Scientist: The target is a y4mF family transcriptional regulator from Chitinibacteraceae.

Target sequence: MIRKLSPVDEAGKKALAELGNRLRTLRIMRSDTMAQMAQRLQCSLSTYTALEKGVATTQLGLLVNALSILGALDSLSAVAPVPVESLVNNDAMRKRVRKMNPTIPTDKEIDF

Starting binder: MSERVLELLERLIEAVYDGNKEEMRRLLRELKGIEGKEDFIEAAEEFLAIIKDDEDDFMLEIKEEVREALAAVR

Colleague: All structures and binding effects here are computed predictions, not measurements.

Scientist: The first round is Y17L, in the binder's first helix. Y17 rests against the target's R24 and M34 and hydrogen-bonds to its E52.

Colleague: Predicted binding is far weaker, so the start remains the baseline. No reliable pose emerges. Leucine cannot make that hydrogen bond, which may matter in this particular arrangement.

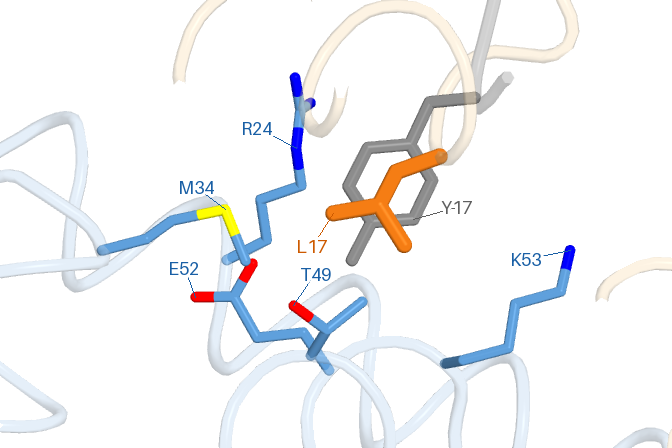
Y17L beside target R24, M34 and E52, with the old side chain gray, the new one orange and target residues blue. In every panel, a dashed line is a polar contact in that particular model; the discussion ignores those that don't recur across predictions.

Scientist: What about E14V, a turn earlier? E14 forms salt bridges with target R24 and R27 and touches M34.

Colleague: It scores below the baseline and is dropped. Its placement is uncertain, but valine has no charge to offer the arginines, which probably explains the loss.

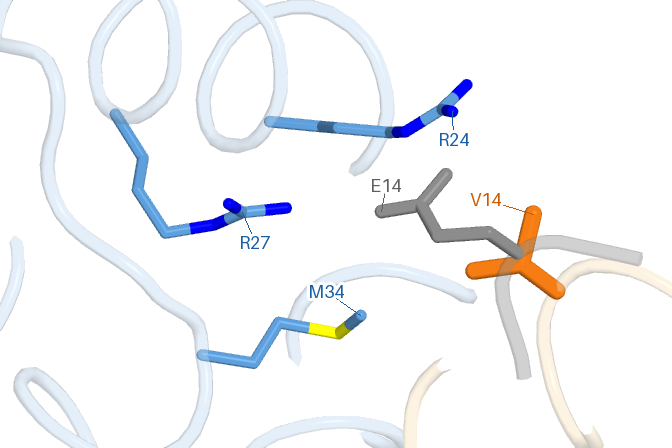
E14V laid onto the earlier pose, near target R24, R27 and M34.

Scientist: And I13A? In the same helix, I13 sits against target M34 and L45.

Colleague: That is a better predicted binder and becomes the baseline. A13 touches target M34 and T49. Binder D18 gains a salt bridge with R24, Y17 now hydrogen-bonds to N21, and L9 leaves L45. The smaller side chain seems to let the helix settle differently.

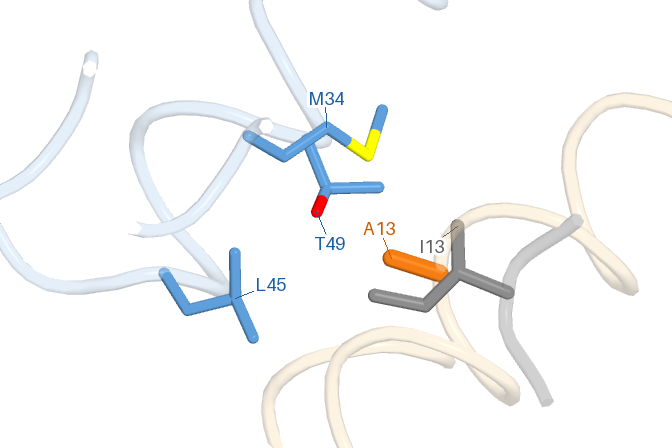
I13A with target M34, L45 and T49.

Scientist: Next is E10V. Binder E10 lies against target T33 and M34 and hydrogen-bonds to the backbone of M34 and A35.

Colleague: It is predicted to bind far more weakly, and E10 stays. The binder finds no convincing placement. Valine's side chain cannot accept hydrogen bonds, so it likely leaves that backbone without a partner.

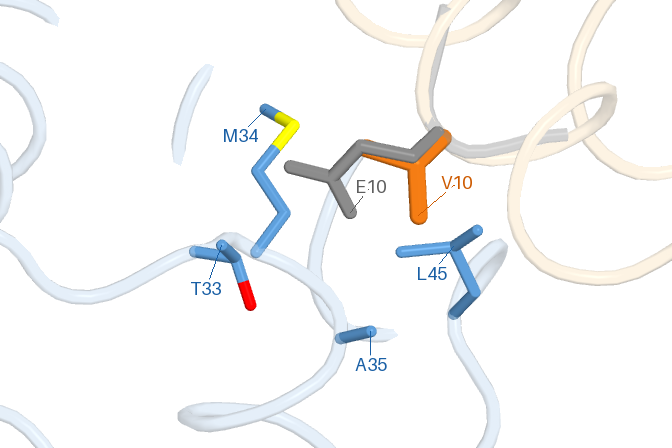
E10V laid onto the earlier pose, near target T33, M34 and A35.

Scientist: How does E10N fare, replacing the same backbone-binding glutamate?

Colleague: Predicted binding is about unchanged, so the baseline stands. N10 keeps the hydrogen bonds to the target's M34 and A35 backbone and leans on A35. That suggests hydrogen bonding matters more here than charge.

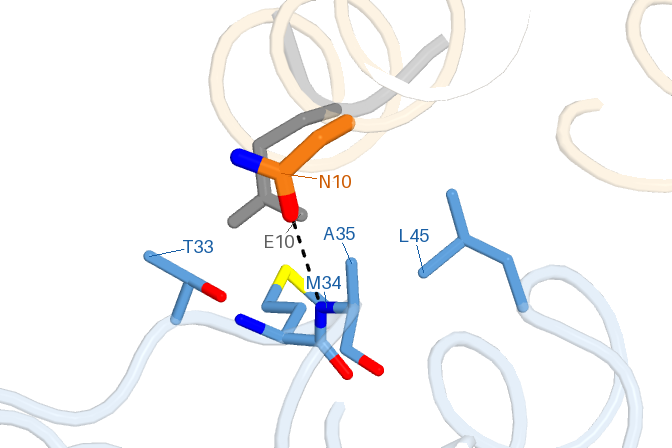
E10N with target T33, M34 and A35.

Scientist: Now Y17L on the I13A baseline, where Y17 hydrogen-bonds to target N21 and touches N21, R24 and E52.

Colleague: This time it scores far above the baseline and is carried forward. L17 nestles among target R24, M34, E52 and K53, where methionine and the carbon stretches of charged side chains can offer a greasy surface. The first round differed only in having I13, so shrinking that neighbor presumably lets leucine seat itself. A swap's value can depend on its surroundings.

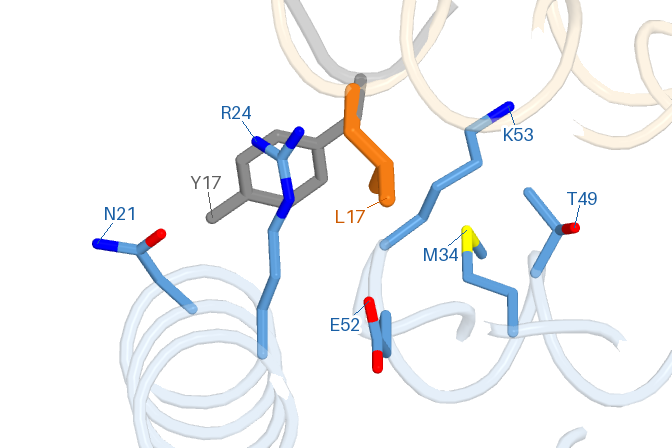
Y17L with target N21, R24, M34, E52 and K53.

Scientist: What does E38R do? E38, in the binder's third helix, has no lasting contact with the target.

Colleague: It scores level with the baseline and is not kept. Arginine makes no lasting contact either, so the charge reversal is probably too distant to matter.

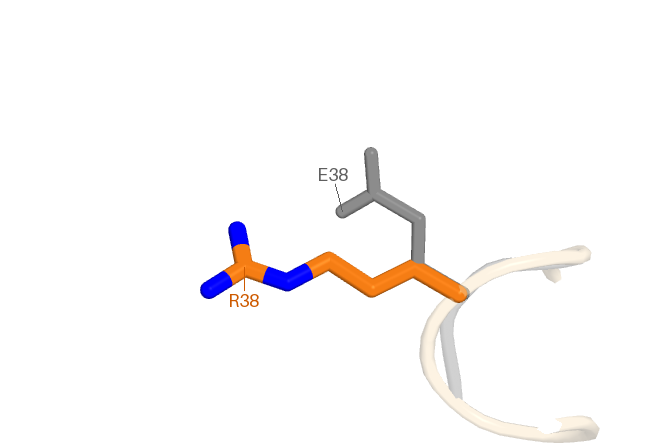
E38R, with no target residue close enough to draw.

Scientist: Then A13V, where the binder's alanine touches target M34 and T49.

Colleague: A far poorer predicted binder, so alanine stays. V13 touches the same residues. Binder L9 regains target L45 and I50 gains T49, but L17 loses E52. Since alanine also beat isoleucine, I infer that branched bulk here disturbs how the helix sits.

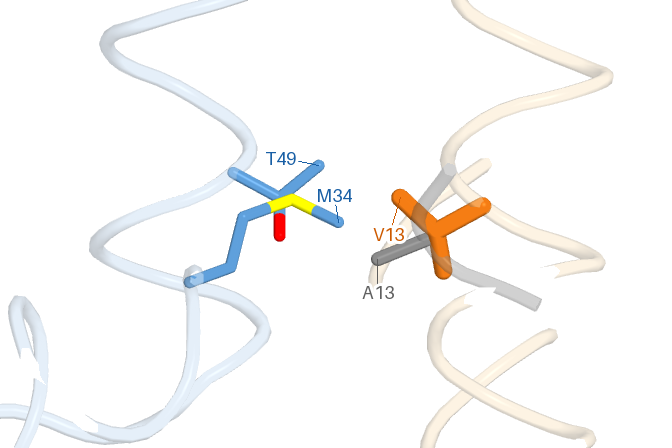
A13V with target M34 and T49.

Scientist: What about L17K? The binder's leucine lies among target R24, M34, E52 and K53.

Colleague: Predicted binding becomes much weaker, and the swap is dropped. No pose is trustworthy. Lysine could in principle pair with E52, but a positive charge between R24 and K53 is probably costly.

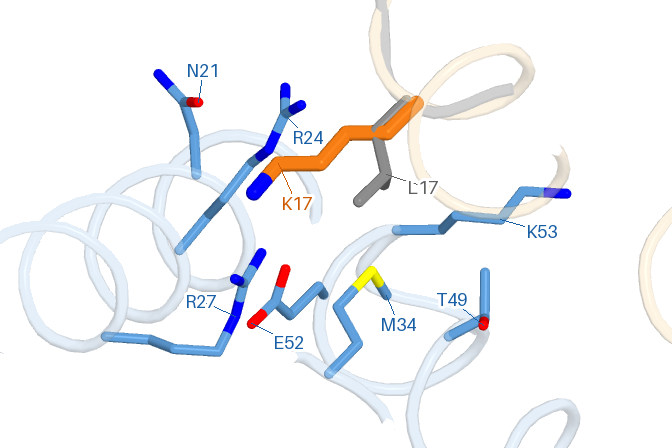
L17K laid onto the earlier pose, near target R24, M34, E52 and K53.

Scientist: And D53L, in a binder loop? D53 touches target V55.

Colleague: There is no real change in predicted binding, and D53 remains. L53 lies against target T49, A50 and K53 instead, and binder L17 picks up T49. The added packing may merely offset what is given up.

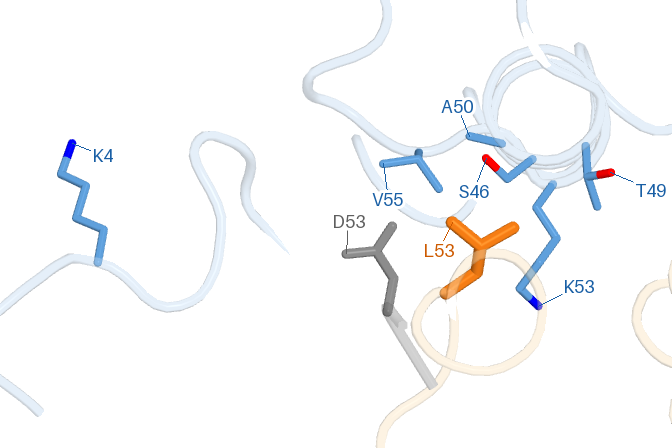
D53L with target T49, A50, K53 and V55.

Scientist: Back in the first helix, V16E. Binder V16 only grazes target K53.

Colleague: It scores far below the baseline, so valine stays. E16 forms a salt bridge with target K53, and binder K52 reaches target A50, but binder D54 loses its own bridge to K53. The new pair apparently displaces an existing one, though that may not explain so large a drop.

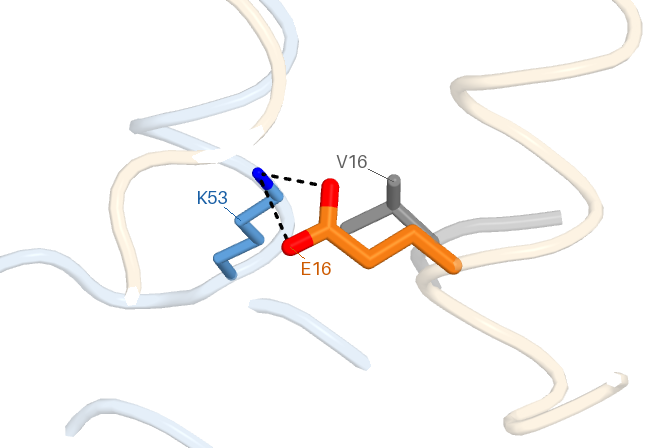
V16E with target K53.

Scientist: How about E46M, in the third helix? By now binder E46 just brushes target S46.

Colleague: It scores about the same, leaving the baseline in place. M46 holds no steady contact, and binder A13 loses target T49. The glutamate seems to contribute little in this pose.

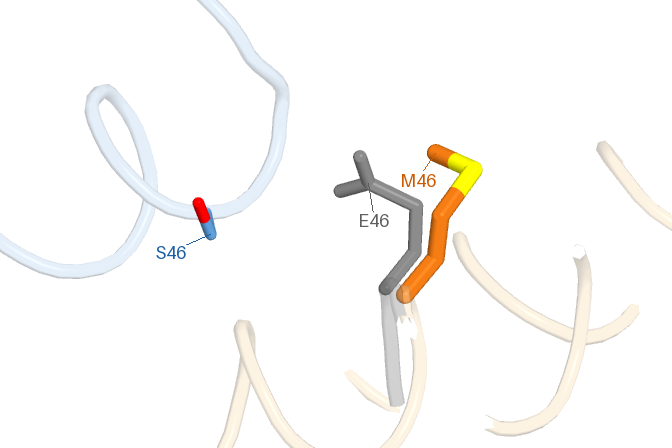
E46M with target S46.

Scientist: Next, E10I. Binder E10 still touches target T33 and M34 and bonds to the M34 and A35 backbone.

Colleague: That is a much poorer predicted binder and is set aside. As with valine, no dependable pose appears. Both lack the hydrogen-bonding group that glutamate and asparagine supply, which is the likely cause.

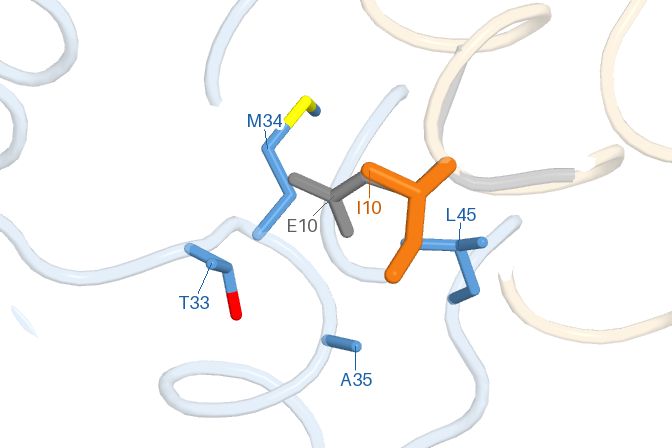
E10I laid onto the earlier pose, near target T33, M34 and A35.

Scientist: What does L17I do to leucine's site among target R24, M34, E52 and K53?

Colleague: It is predicted to bind much more weakly, so L17 stays. I17 keeps those neighbors and adds T49, while binder A13 gains L45. The contacts don't explain the loss, and more of them clearly need not mean a better fit.

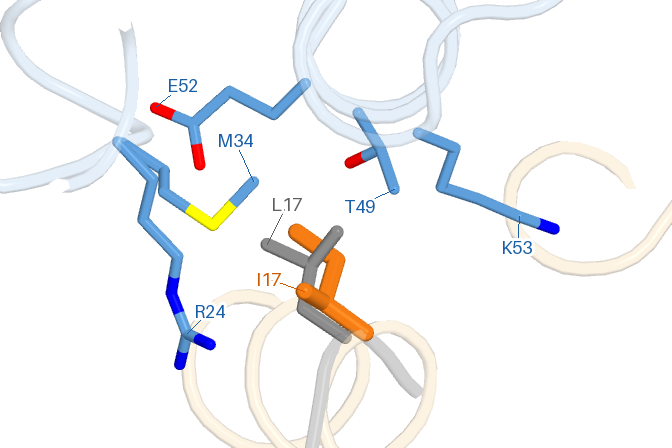
L17I with target R24, M34, T49, E52 and K53.

Scientist: And E55D? This binder loop glutamate forms a salt bridge with target K4.

Colleague: Predicted binding holds roughly steady, and the baseline is unchanged. The shorter aspartate makes no persistent contact, so that bridge, on a target loop, probably adds little.

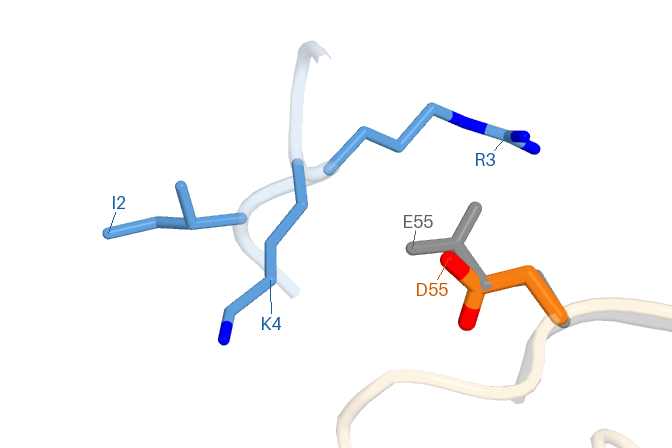
E55D with target I2, R3 and K4.

Scientist: Now L17V, again replacing the leucine that meets target R24, M34, E52 and K53.

Colleague: It scores on a par with the baseline, which keeps leucine. V17 has the same partners. Binder A13 trades target T49 for L45, and V16 gains T49. Valine branches next to the backbone just as isoleucine does, so branching alone cannot explain isoleucine's result. Exact size and shape may decide it.

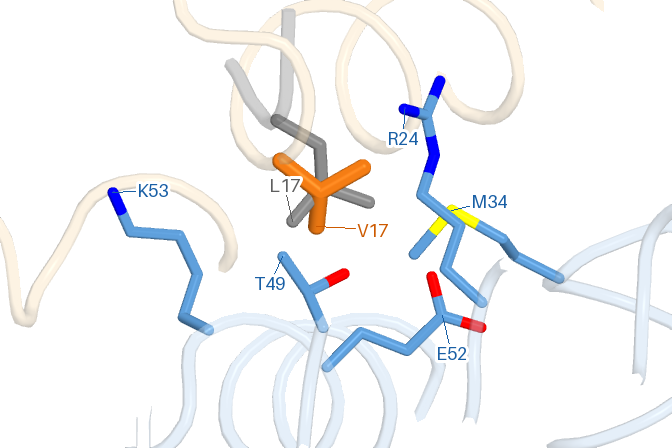
L17V with target R24, M34, E52 and K53.

Scientist: What about E46F, where the binder's glutamate lightly touches target S46?

Colleague: Predicted binding is far weaker, and E46 stays. F46 presses on target L45 and S46, while binder I50 loses L45 and D54 loses its salt bridge with K53. Flexible methionine was tolerated, so the rigid ring may be nudging the third helix and the following loop out of place.

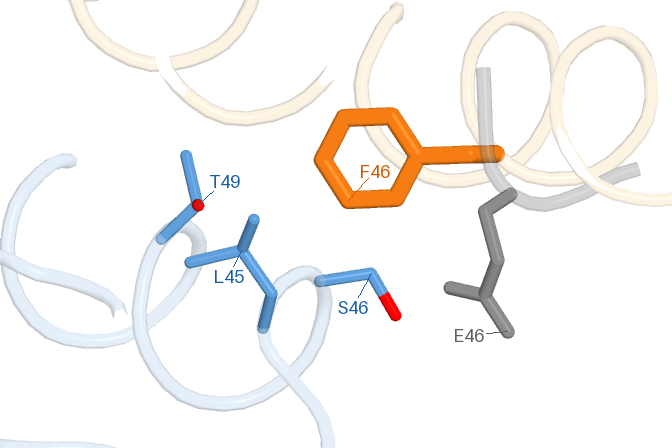
E46F with target L45, S46 and T49.

Scientist: Which design comes out best overall?

Colleague: I13A/Y17L, which is predicted to bind far more tightly than the start, with a confidently modelled interface.

Final binder: MSERVLELLERLAEAVLDGNKEEMRRLLRELKGIEGKEDFIEAAEEFLAIIKDDEDDFMLEIKEEVREALAAVR

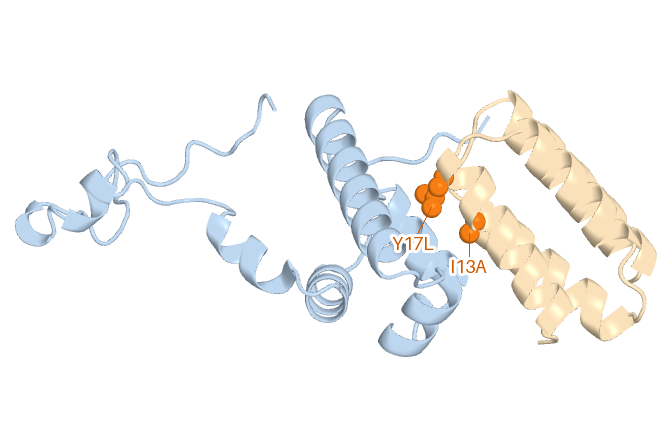
The final complex, target pale blue and binder pale orange, with the side chains changed from the start as orange spheres.

Scientist: So what does this target want from a binder?

Colleague: The predictions favor a first helix fitted around target M34. Binder position 10 needs a hydrogen-bonding side chain, glutamate or asparagine, for the M34 and A35 backbone. Position 13 does best small, as alanine. With that alanine present, position 17 favors leucine or valine against target R24, M34, E52 and K53. Position 14 favors glutamate for target R24 and R27, with binder D18 also pairing with R24.

Beyond that helix, binder I50 rests on target L45 and S46, and D54 pairs with target K53, while binder positions 38, 53 and 55 tolerate the swaps tried. The predictions argue against valine or isoleucine at binder positions 10 and 13, valine at 14, lysine or isoleucine at 17, a competing glutamate at 16, and phenylalanine at 46.